How do you hold on to a protein surface where greasy side chains sit right beside carboxylates and exposed loop backbone? A binder has to cover the first while finding polar partners for the rest. That is the problem at our site, on an alpha/beta hydrolase fold-3 domain-containing protein from the Fusarium solani species complex.

Here is the target: MMSSLPENLLQALMTLGDPNADIVTKRKALSDAEHLGLDALRPIPSDFEEFWVDIKLSDGWVSKTLIIKPKDTSSKPCPLIVFFHGGGYSMGEPLSVFRPGIDWAKAYGAVVALPSYKLAPEDPFPAAMHGSWEVLVHLSKVAEKDFGAKLDGPDGGFVIGGCSAGGGVSAALLGIHAFGDGGRDHVKLAKPLTGAFINTPVLAVADIIPEKYKGLWISREENAISEGITTEGINQFLQDFNPDYHSPWFSPLNAVAQCEDVNKAAASCPRVYIQTGHFDPLRDDGIVLGRLLSDLGVEVKEDCFSEDGHVGWTTMGIDAKTPGVPECTMNGMGWLLGK

And here is our starting minibinder, 94 residues in four helices: GDELFELLDEYLDASAEAAVNKKYDKKFKKKQKKLMKLLEEIDENGEDFDADEITEFLIKKLKKIKNKNQKVNLAMVLGAVIVLFVIIRIIKKR

Co-folded model of the target and the binder:
């Protein structure tokens, strides 16, 4: 029983903040800190289960994916939610998003999949996006049989999402699904997406912002130094990730810009729920996406958290400052699921 | 109170120095150890502090570090500051 701040938590956090610790050490430190926070979230309810699955990619790399689901999936349809973790494309793991995952599983009787993806610098862009697409293709084919998910129909669903860098992953994959890869062939999902939950995404640089939205994209300067993240920090992790900034695999802004019949594509785009923090340097990446999709007729719902900067999920018990963020997170997923 | 702000100031300066030149890593590690001990004491004793005031201090300090040395960018010290935000919020919640 903890009567004081655990020494190993403080040590892990201080290691994570060490400017000279290598990336492998920092990843372990983050994992250690988040695992200490998981004790408060477990055991999960006895009518639910959690387990790891291995999803092998075409190049032999394995996405270790955490599944959280009802033990009984036959009594009611169980929608599929696939949620991608943050960490600047260089850190993080599926357990970073366990809290929203378990809460959604409980509230909606959902099958929740929390995949890992390849990390920079070992695997720069487009590895995270391409690998995560292969995970989605796999889950679209097997999740009904293997996990009892129901991806379509009135009470089913196939929702993707993510936070921060994972918000970037999910937004890019939404763009590929709805608007394509600049006319190039790509493997299709076996079932279409029915929604996207996009939290505090990174998905833009100045060069790709459409002219009509450039006036909206000011938060990198306005909020350059903010609690939890800075614009220089974002520029650094993007340098390490080394994206092709004009690729549809980097951003849905590019998928839309390169789409042959964008209005037809938008008519089939699923609902999108976007969360942003008012003081976040990344705020306007989400705002621009929301405006672009709304202008194309896509159903978009947005919450901008007035008291918060870069709002992510952690297992360490840190709450958002804005009242009602947990409610928005639950209600936003409910809206995507038609509940 | 004032002891925490002084040590936060020294810790972040040492972090910036160590980020630019690894020969200062031992100095940084000594400041880190002192700060850890103080944070443990604050938590154990239930000492009162204003988390928003500390947040403002950390943001102002980042600006000073950037203005003082162009070789330092905020990404070099961002990890240290993020961790401090996290630790302060955890202690305050307890």
């Amino acid at each position: 029983m903890m009567s004081s701040l655990p020494e190993n938590l403080l040590q892990a956090l201080m290691t994570l903040g060490d400017p000279n610790a290598d990336i492998v050490t920092k990843r372990k430190a983050l994992s250690d800190a988040e695992h200490l926070g998981l004790d408060a979230l477990r055991p999960i309810p006895s009518d639910f289960e959690e387990f790891w699955v291995d999803i092998k990619l075409s190049d032999g790399w394995v996405s270790k994916t955490l599944i959280i689901k009802p033990k009984d999936t036959s009594s009611k349809p169980c929608p599929l939610i696939v949620f991608f973790h943050g960490g600047g494309y260089s850190m993080g793991e599926p357990l970073s998003v366990f809290r929203p995952g378990i809460d959604w599983a409980k509230a909606y009787g959902a099958v929740v999949a929390l995949p890992s993806y390849k990390l920079a610098p070992e695997d720069p862009f487009p590895a995270a996006m391409h690998g995560s697409w292969e995970v989605l293709v796999h889950l679209s084919k097997v999740a009904e049989k293997d996990f009892g998910a129901k991806l379509d129909g009135p009470d089913g669903g196939f929702v993707i999402g993510g936070c921060s860098a994972g918000g970037g992953v999910s937004a890019a994959l939404l763009g590929i699904h709805a608007f394509g890869d600049g006319g190039r062939d790509h493997v299709k999902l076996a079932k279409p997406l029915t929604g996207a939950f996009i939290n505090t995404p990174v998905l833009a640089v100045a060069d790709i912002i459409p002219e009509k939205y450039k006036g909206l994209w000011i938060s990198r300067e306005e909020n350059a130094i903010s609690e939890g993240i800075t614009t220089e920090g974002i520029n650094q992790f993007l340098q390490d990730f080394n994206p092709d900034y004009h690729s549809p695999w980097f951003s849905p802004l590019n998928a839309v810009a390169q789409c042959e019949d964008v209005n037809k594509a938008a008519a089939s785009c699923p609902r999108v729920y976007i969360q942003t923090g008012h003081f976040d340097p990344l705020r306007d990446d989400g705002i621009v996406l929301g405006r672009l999709l709304s202008d194309l007729g896509v159903e978009v719902k947005e919450d901008c958290f007035s008291e918060d900067g870069h709002v992510g999920w952690t297992t360490m018990g840190i709450d958002a400052k804005t009242p009602g963020v947990p409610e928005c997170t639950m209600n936003g997923m409910g809206w995507l699921l038609g509940k | 109170g004032d002891e925490l702000f002084e040590l936060l100031d020294e810790y972040l300066d040492a972090s910036a120095e160590a980020a630019v030149n690894k020969k200062y890593d031992k100095k940084f590690k000594k400041k880190q150890k002192k700060l850890m001990k103080l944070l443990e004491e604050i938590d154990e004793n239930g000492e009162d502090f204003d988390a928003d005031e500390i947040t403002e201090f950390l943001i102002k300090k980042l600006k000073k570090i950037k203005n003082k040395n162009q070789k330092v960018n905020l990404a070099m010290v961002l990890g240290a500051v993020i961790v401090l935000f996290v630790i302060i919020r955890i202690i305050k919640k307890r």

Every structure and binding outcome here is a computer prediction, with nothing measured.

At the outset, binder helix 2 lies against the target's N-terminal stretch, including E7, L10, M14 and D18. Helix 3 meets a second stretch, from target I225 to E232. Helix 4 spans both and reaches the target loop around D319. We compare each design with the best so far, the parent sequence, and every swap is in the binder.

We begin with Q32->A, E40->K and K93->S, a variant whose predicted affinity seems about the same as the parent sequence's. On helix 2, A32 still touches target M14 but gives up a hydrogen bond to its backbone, while K40 removes a negative charge beside target E7. On helix 4, S93 loses the lysine's bonds to target G317 and D319. Gains and losses may cancel, or each may be small. We keep the starting sequence.

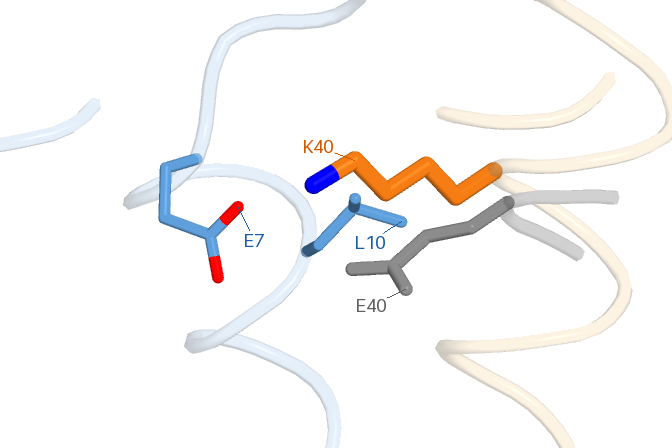
E40->K is shown with target E7 and L10, the old side chain in gray, the new one in orange and the target residues in blue. In every panel, a dashed line is a polar contact in that particular model; some don't hold up in repeat predictions, and the text doesn't count them.

With K66->L, A75->P and M76->Y installed, we expect a far inferior binder. The model cannot place it reliably, so we reason from the old contacts. Leucine cannot replace binder K66's salt bridge to target E232, and proline may distort helix 4 where alanine rests against target Q236. Either could be responsible.

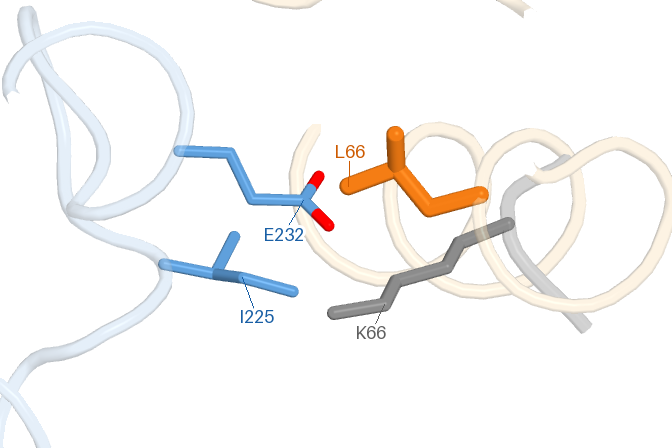
K66->L appears beside target I225 and E232, with the variant overlaid on the parent's pose.

When S15->I, L39->Y and N73->M are introduced, the modelled complex is much weaker. The original residues only graze the target: binder S15 at P19, binder L39 at L10 and M14, and binder N73 at E232 and Q236. Larger side chains might crowd these margins, but we have no trustworthy structure to tell us.

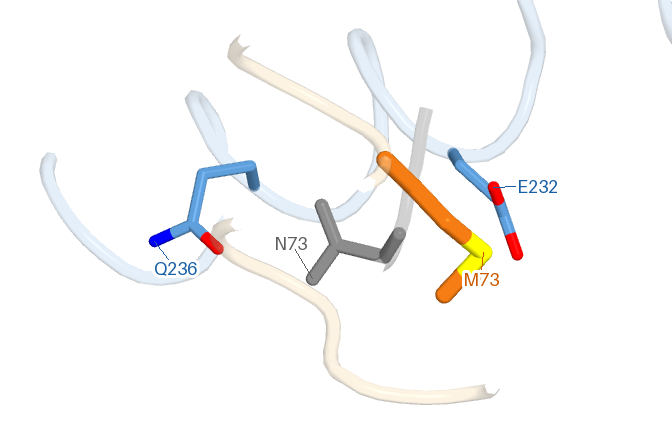
N73->M appears near target E232 and Q236, with the variant overlaid on the parent's pose.

Next come L62->M, A80->L and R89->K, and computed affinity looks far lower than the parent sequence's. M62 keeps its contact with target I225. L80 leans on target L16, but the main-chain hydrogen bond to target G17 is gone. The original R89 pairs with target E227, bonds to the backbone of target D319 and lies against target I318 and K321, whereas K89 holds nothing steadily. Arginine's broad guanidinium can serve several partners at once, which may be what is missing.

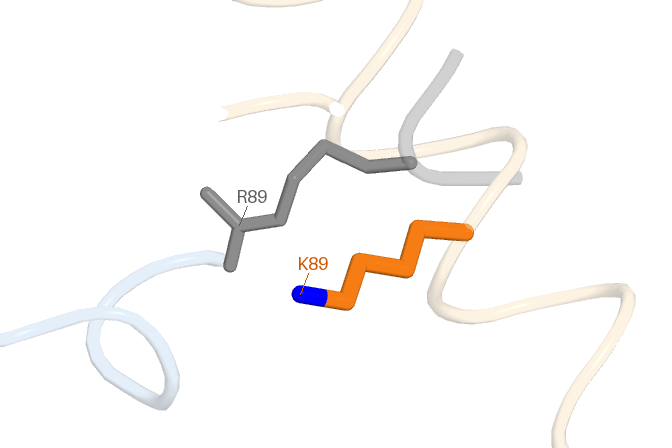
R89->K is shown with the old binder overlaid on the new pose and no target residue near enough to draw.

Put in L39->I, A80->V and F85->Y, and the prediction is an inferior binder. I39 reaches target L10, and the new hydroxyl of Y85 bonds to target E227. However, V80 loses the backbone bond to target G17, and binder L74 loses its bond to target E232. Perhaps a branched side chain at position 80 keeps helix 4 from seating closely.

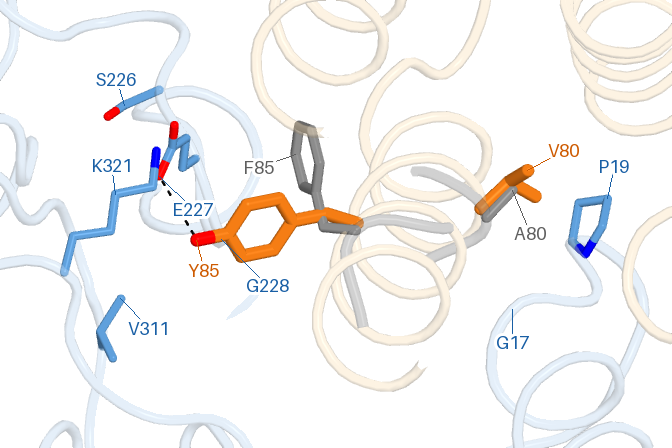
F85->Y and A80->V are drawn with target residues including G17, P19, E227 and G228.

When we introduce A19->Q, L78->Y and K93->Y, the predicted complex is far weaker. Y78 extends the leucine's contact with target I229 to G228 and T230, including a backbone hydrogen bond. Meanwhile, Q19 hardly reaches target P19, binder A18 lets go of target N20, and Y93 has no lasting partner. A better-connected side chain does not guarantee a better design.

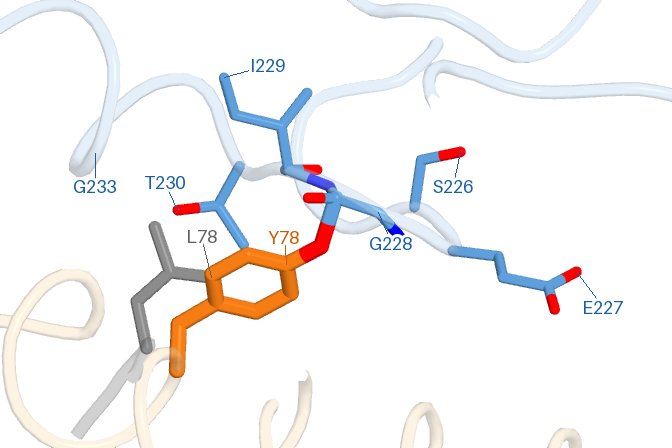
L78->Y is drawn with the target segment from S226 to T230, along with G233.

Now take M36->K, M76->K and L78->F. This variant's predicted affinity appears higher than the parent sequence's. On helix 2, K36 keeps the contacts with target L10 and Q11 while releasing M14. On helix 4, K76 settles against target P19, which methionine only brushed, and F78 lies on target T230 where leucine met I229. Lysine's methylenes can pack while its charge stays wet, which plausibly suits these partly polar surroundings. We cannot divide the credit, and all three swaps enter the new parent sequence.

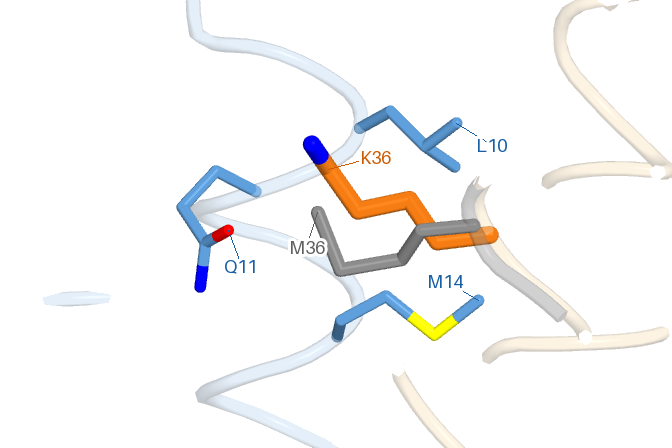
M36->K is shown beside target L10, Q11 and M14.

With Y11->R, L35->M and K76->E added to that parent, the binder is expected to be far poorer. No dependable bound arrangement emerges. Position 76 sits at target P19, next to the acidic D18, so glutamate there might be repelled. The other two swaps alter the surroundings of the hydrophobic target M14 and could matter as much.

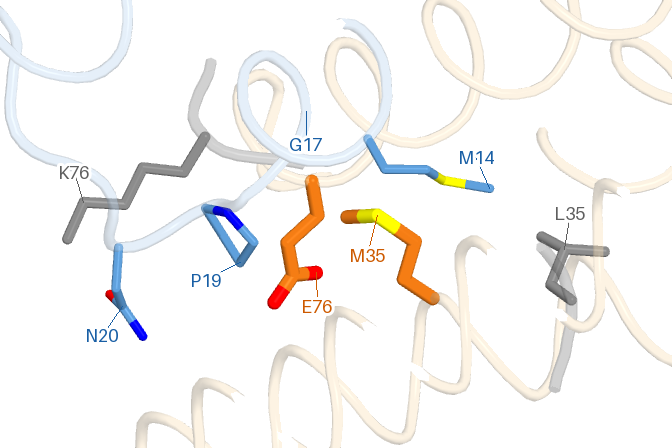
K76->E and L35->M appear with target M14, G17, P19 and N20, overlaid on the parent's pose.

Bring in A18->F, K66->E and A75->I, and the computed complex is much weaker, with its geometry uncertain. E66 puts a negative charge where lysine paired with target E232, so repulsion is a reasonable suspicion. The two alanines, by target N20 and Q236, also give way to bulky groups that may not fit.

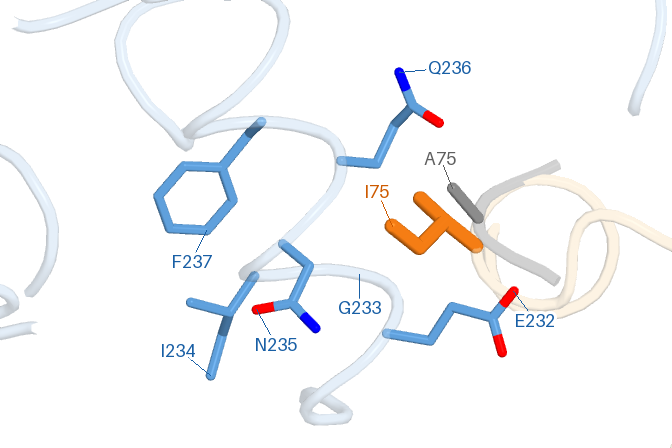
A75->I appears with target E232 through F237, overlaid on the parent's pose.

For the D43->T, K66->L and R89->K design, modelled affinity seems far below the parent sequence's. T43 touches target S4 but loses the aspartate's bond to the backbone of target L5. L66 trades the salt bridge with target E232 for contact with I225. K89 does pair with target E227 this time, yet misses I318 and D319. Charge alone apparently does not reproduce what arginine does.

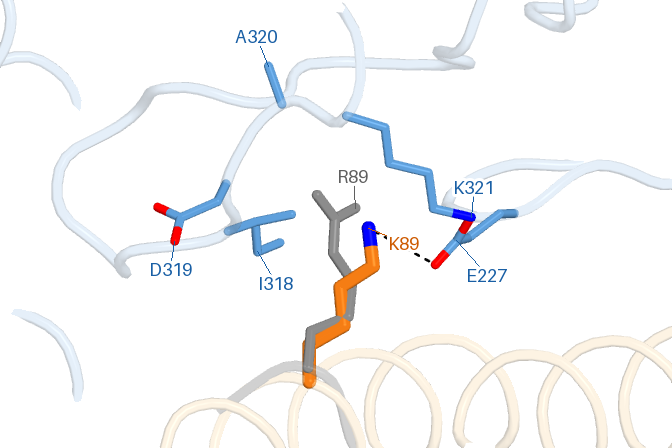
R89->K is drawn with target E227 and the loop from I318 to K321.

With A18->K, K63->Y and K93->R in place, the model predicts a greatly inferior binder. K18 gains a salt bridge to target D18, but binder K29 loses its own, so one lysine merely replaces another. Position 18 also drops its backbone bond to target N20. Y63 stays on target I225, and R93, though still positive, finds no stable partner.

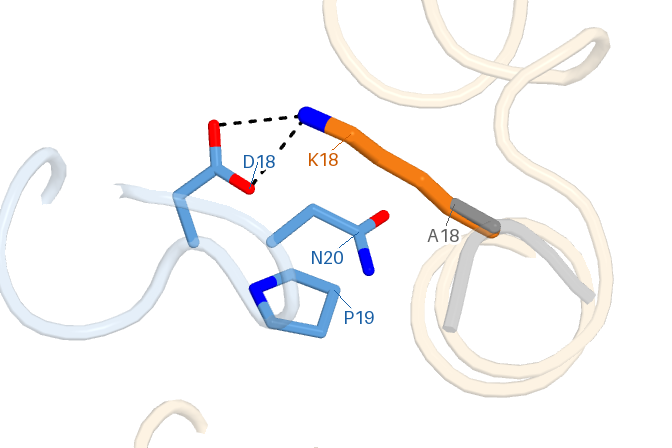
A18->K is shown next to target D18, P19 and N20.

When N73->Y, F78->A and F85->L go in, the complex is predicted to be far weaker. Neither A78 nor L85 maintains the contact its ring made, with target T230 and E227 respectively. The binder shifts, and position 73, formerly near target Q236, now meets target G17 and P19. The two rings may help keep helix 4 in register, although the new tyrosine could also pull it away.

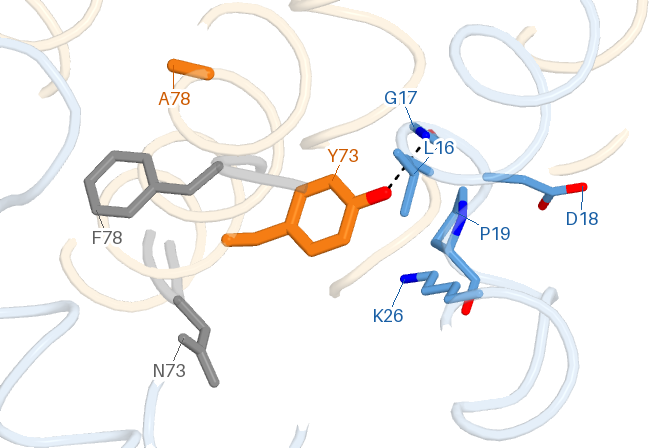
N73->Y and F78->A appear with target L16 through P19 and K26, the old binder overlaid on the new pose.

Consider I59->M, V86->Y and K93->I, for which computed affinity looks lower than the parent sequence's. M59 gains contact with target I225 and S226, but binder L62 comes off that same isoleucine. Y86 retains target I318 and loses L13. Nonpolar I93 cannot form a salt bridge, and binder R89 loses its backbone bond to target D319, suggesting a looser hold on that loop.

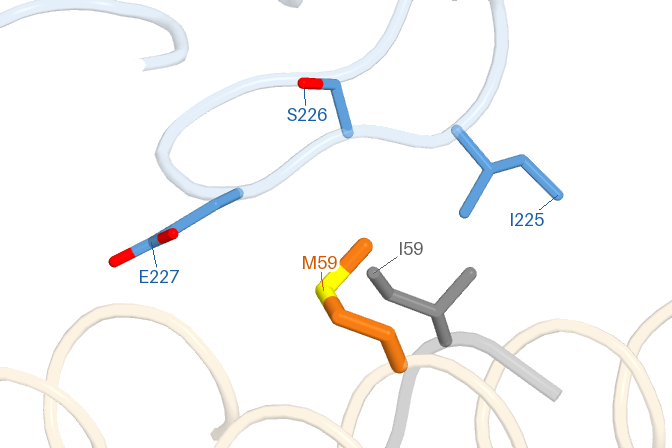
I59->M is drawn with target I225, S226 and E227.

With F28->Y, L39->F and E40->K installed, we expect a superior binder. All three lie on helix 2. Y28 keeps the ring's contacts with target D18 and P19. F39 rests on target L10, where leucine only skimmed M14, and K40 forms a salt bridge with target E7. Fuller hydrophobic cover beside a matched charge is a plausible explanation, though no swap is isolated and E40->K also appears in our first, neutral design. Notice that binder A80's bond to target G17 disappears here, so it seems dispensable. This becomes the parent sequence.

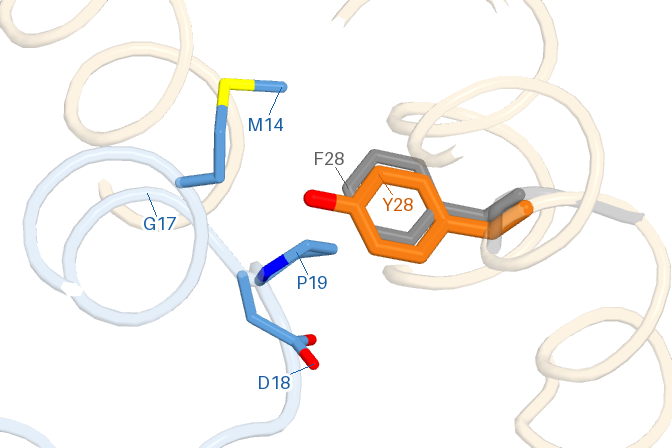
F28->Y is shown with target M14, G17, D18 and P19.

When D25->Q, I82->V and K93->S are introduced, the modelled complex is about as tight as before. Q25 replaces a like charge near target D18 with hydrogen bonds to D18 and N20, and the smaller V82 still covers target G228. S93 again gives up target G317 and D319 without an evident net cost, so losing those bonds probably does not by itself explain the poorer designs altered at position 93. The parent sequence stays.

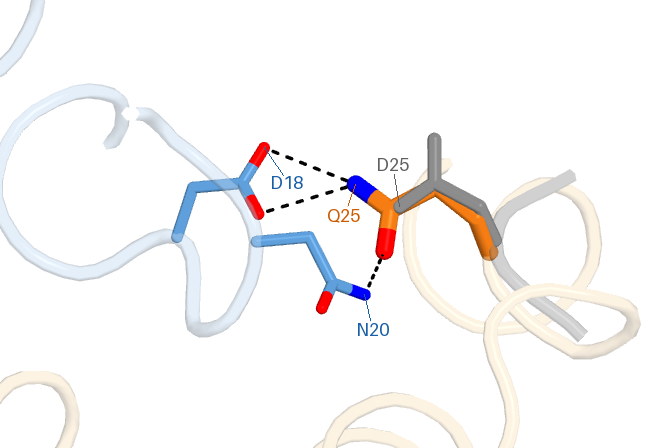
D25->Q is drawn beside target D18 and N20.

Our best design therefore carries F28->Y, M36->K, L39->F, E40->K, M76->K and L78->F. It is predicted to bind far better than the start, through a confidently modelled interface.

Here is its sequence: GDELFELLDEYLDASAEAAVNKKYDKKYKKKQKKLKKLFKEIDENGEDFDADEITEFLIKKLKKIKNKNQKVNLAKVFGAVIVLFVIIRIIKKR

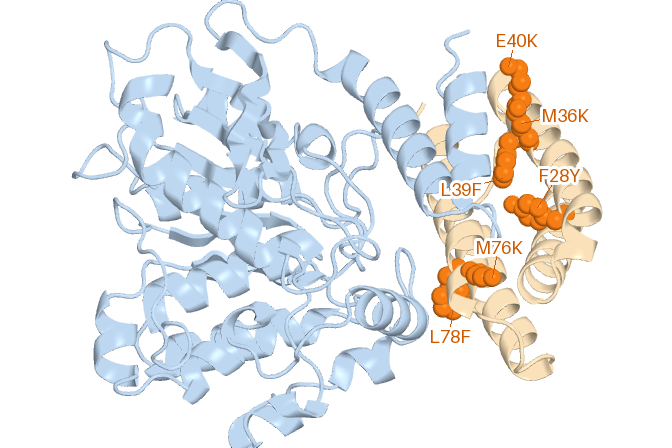
The whole final complex shows the target in pale blue and the binder in pale orange, with side chains that differ from the start as orange spheres.

So what does this target want? Our swaps come in groups, so the answer is an inference. Along binder helix 2, the predictions favor hydrophobic cover bordered by positive charge: an aromatic at 39 on target L10, another at 28 on target P19, lysines at 36 and 40 facing target E7, and a lysine at 29 facing target D18. Aspartate at 43 supplies hydrogen bonds near the target's N-terminus.

On helix 4, they favor lysine at 76 against target P19, phenylalanines at 78 and 85 against target T230 and E227, aliphatic residues at 83, 86 and 87 around target L13, and arginine at 89 linking target E227 to the D319 backbone. Position 93 appears to tolerate serine.

The predictions disfavor designs that enlarge the binder's alanines at 18, 19, 75 or 80, strip the rings from 78 and 85, put lysine at 89, or place glutamate at 66 or 76, near the target's own acids. Above all, they favor adding contacts that leave the rest of the interface largely in place.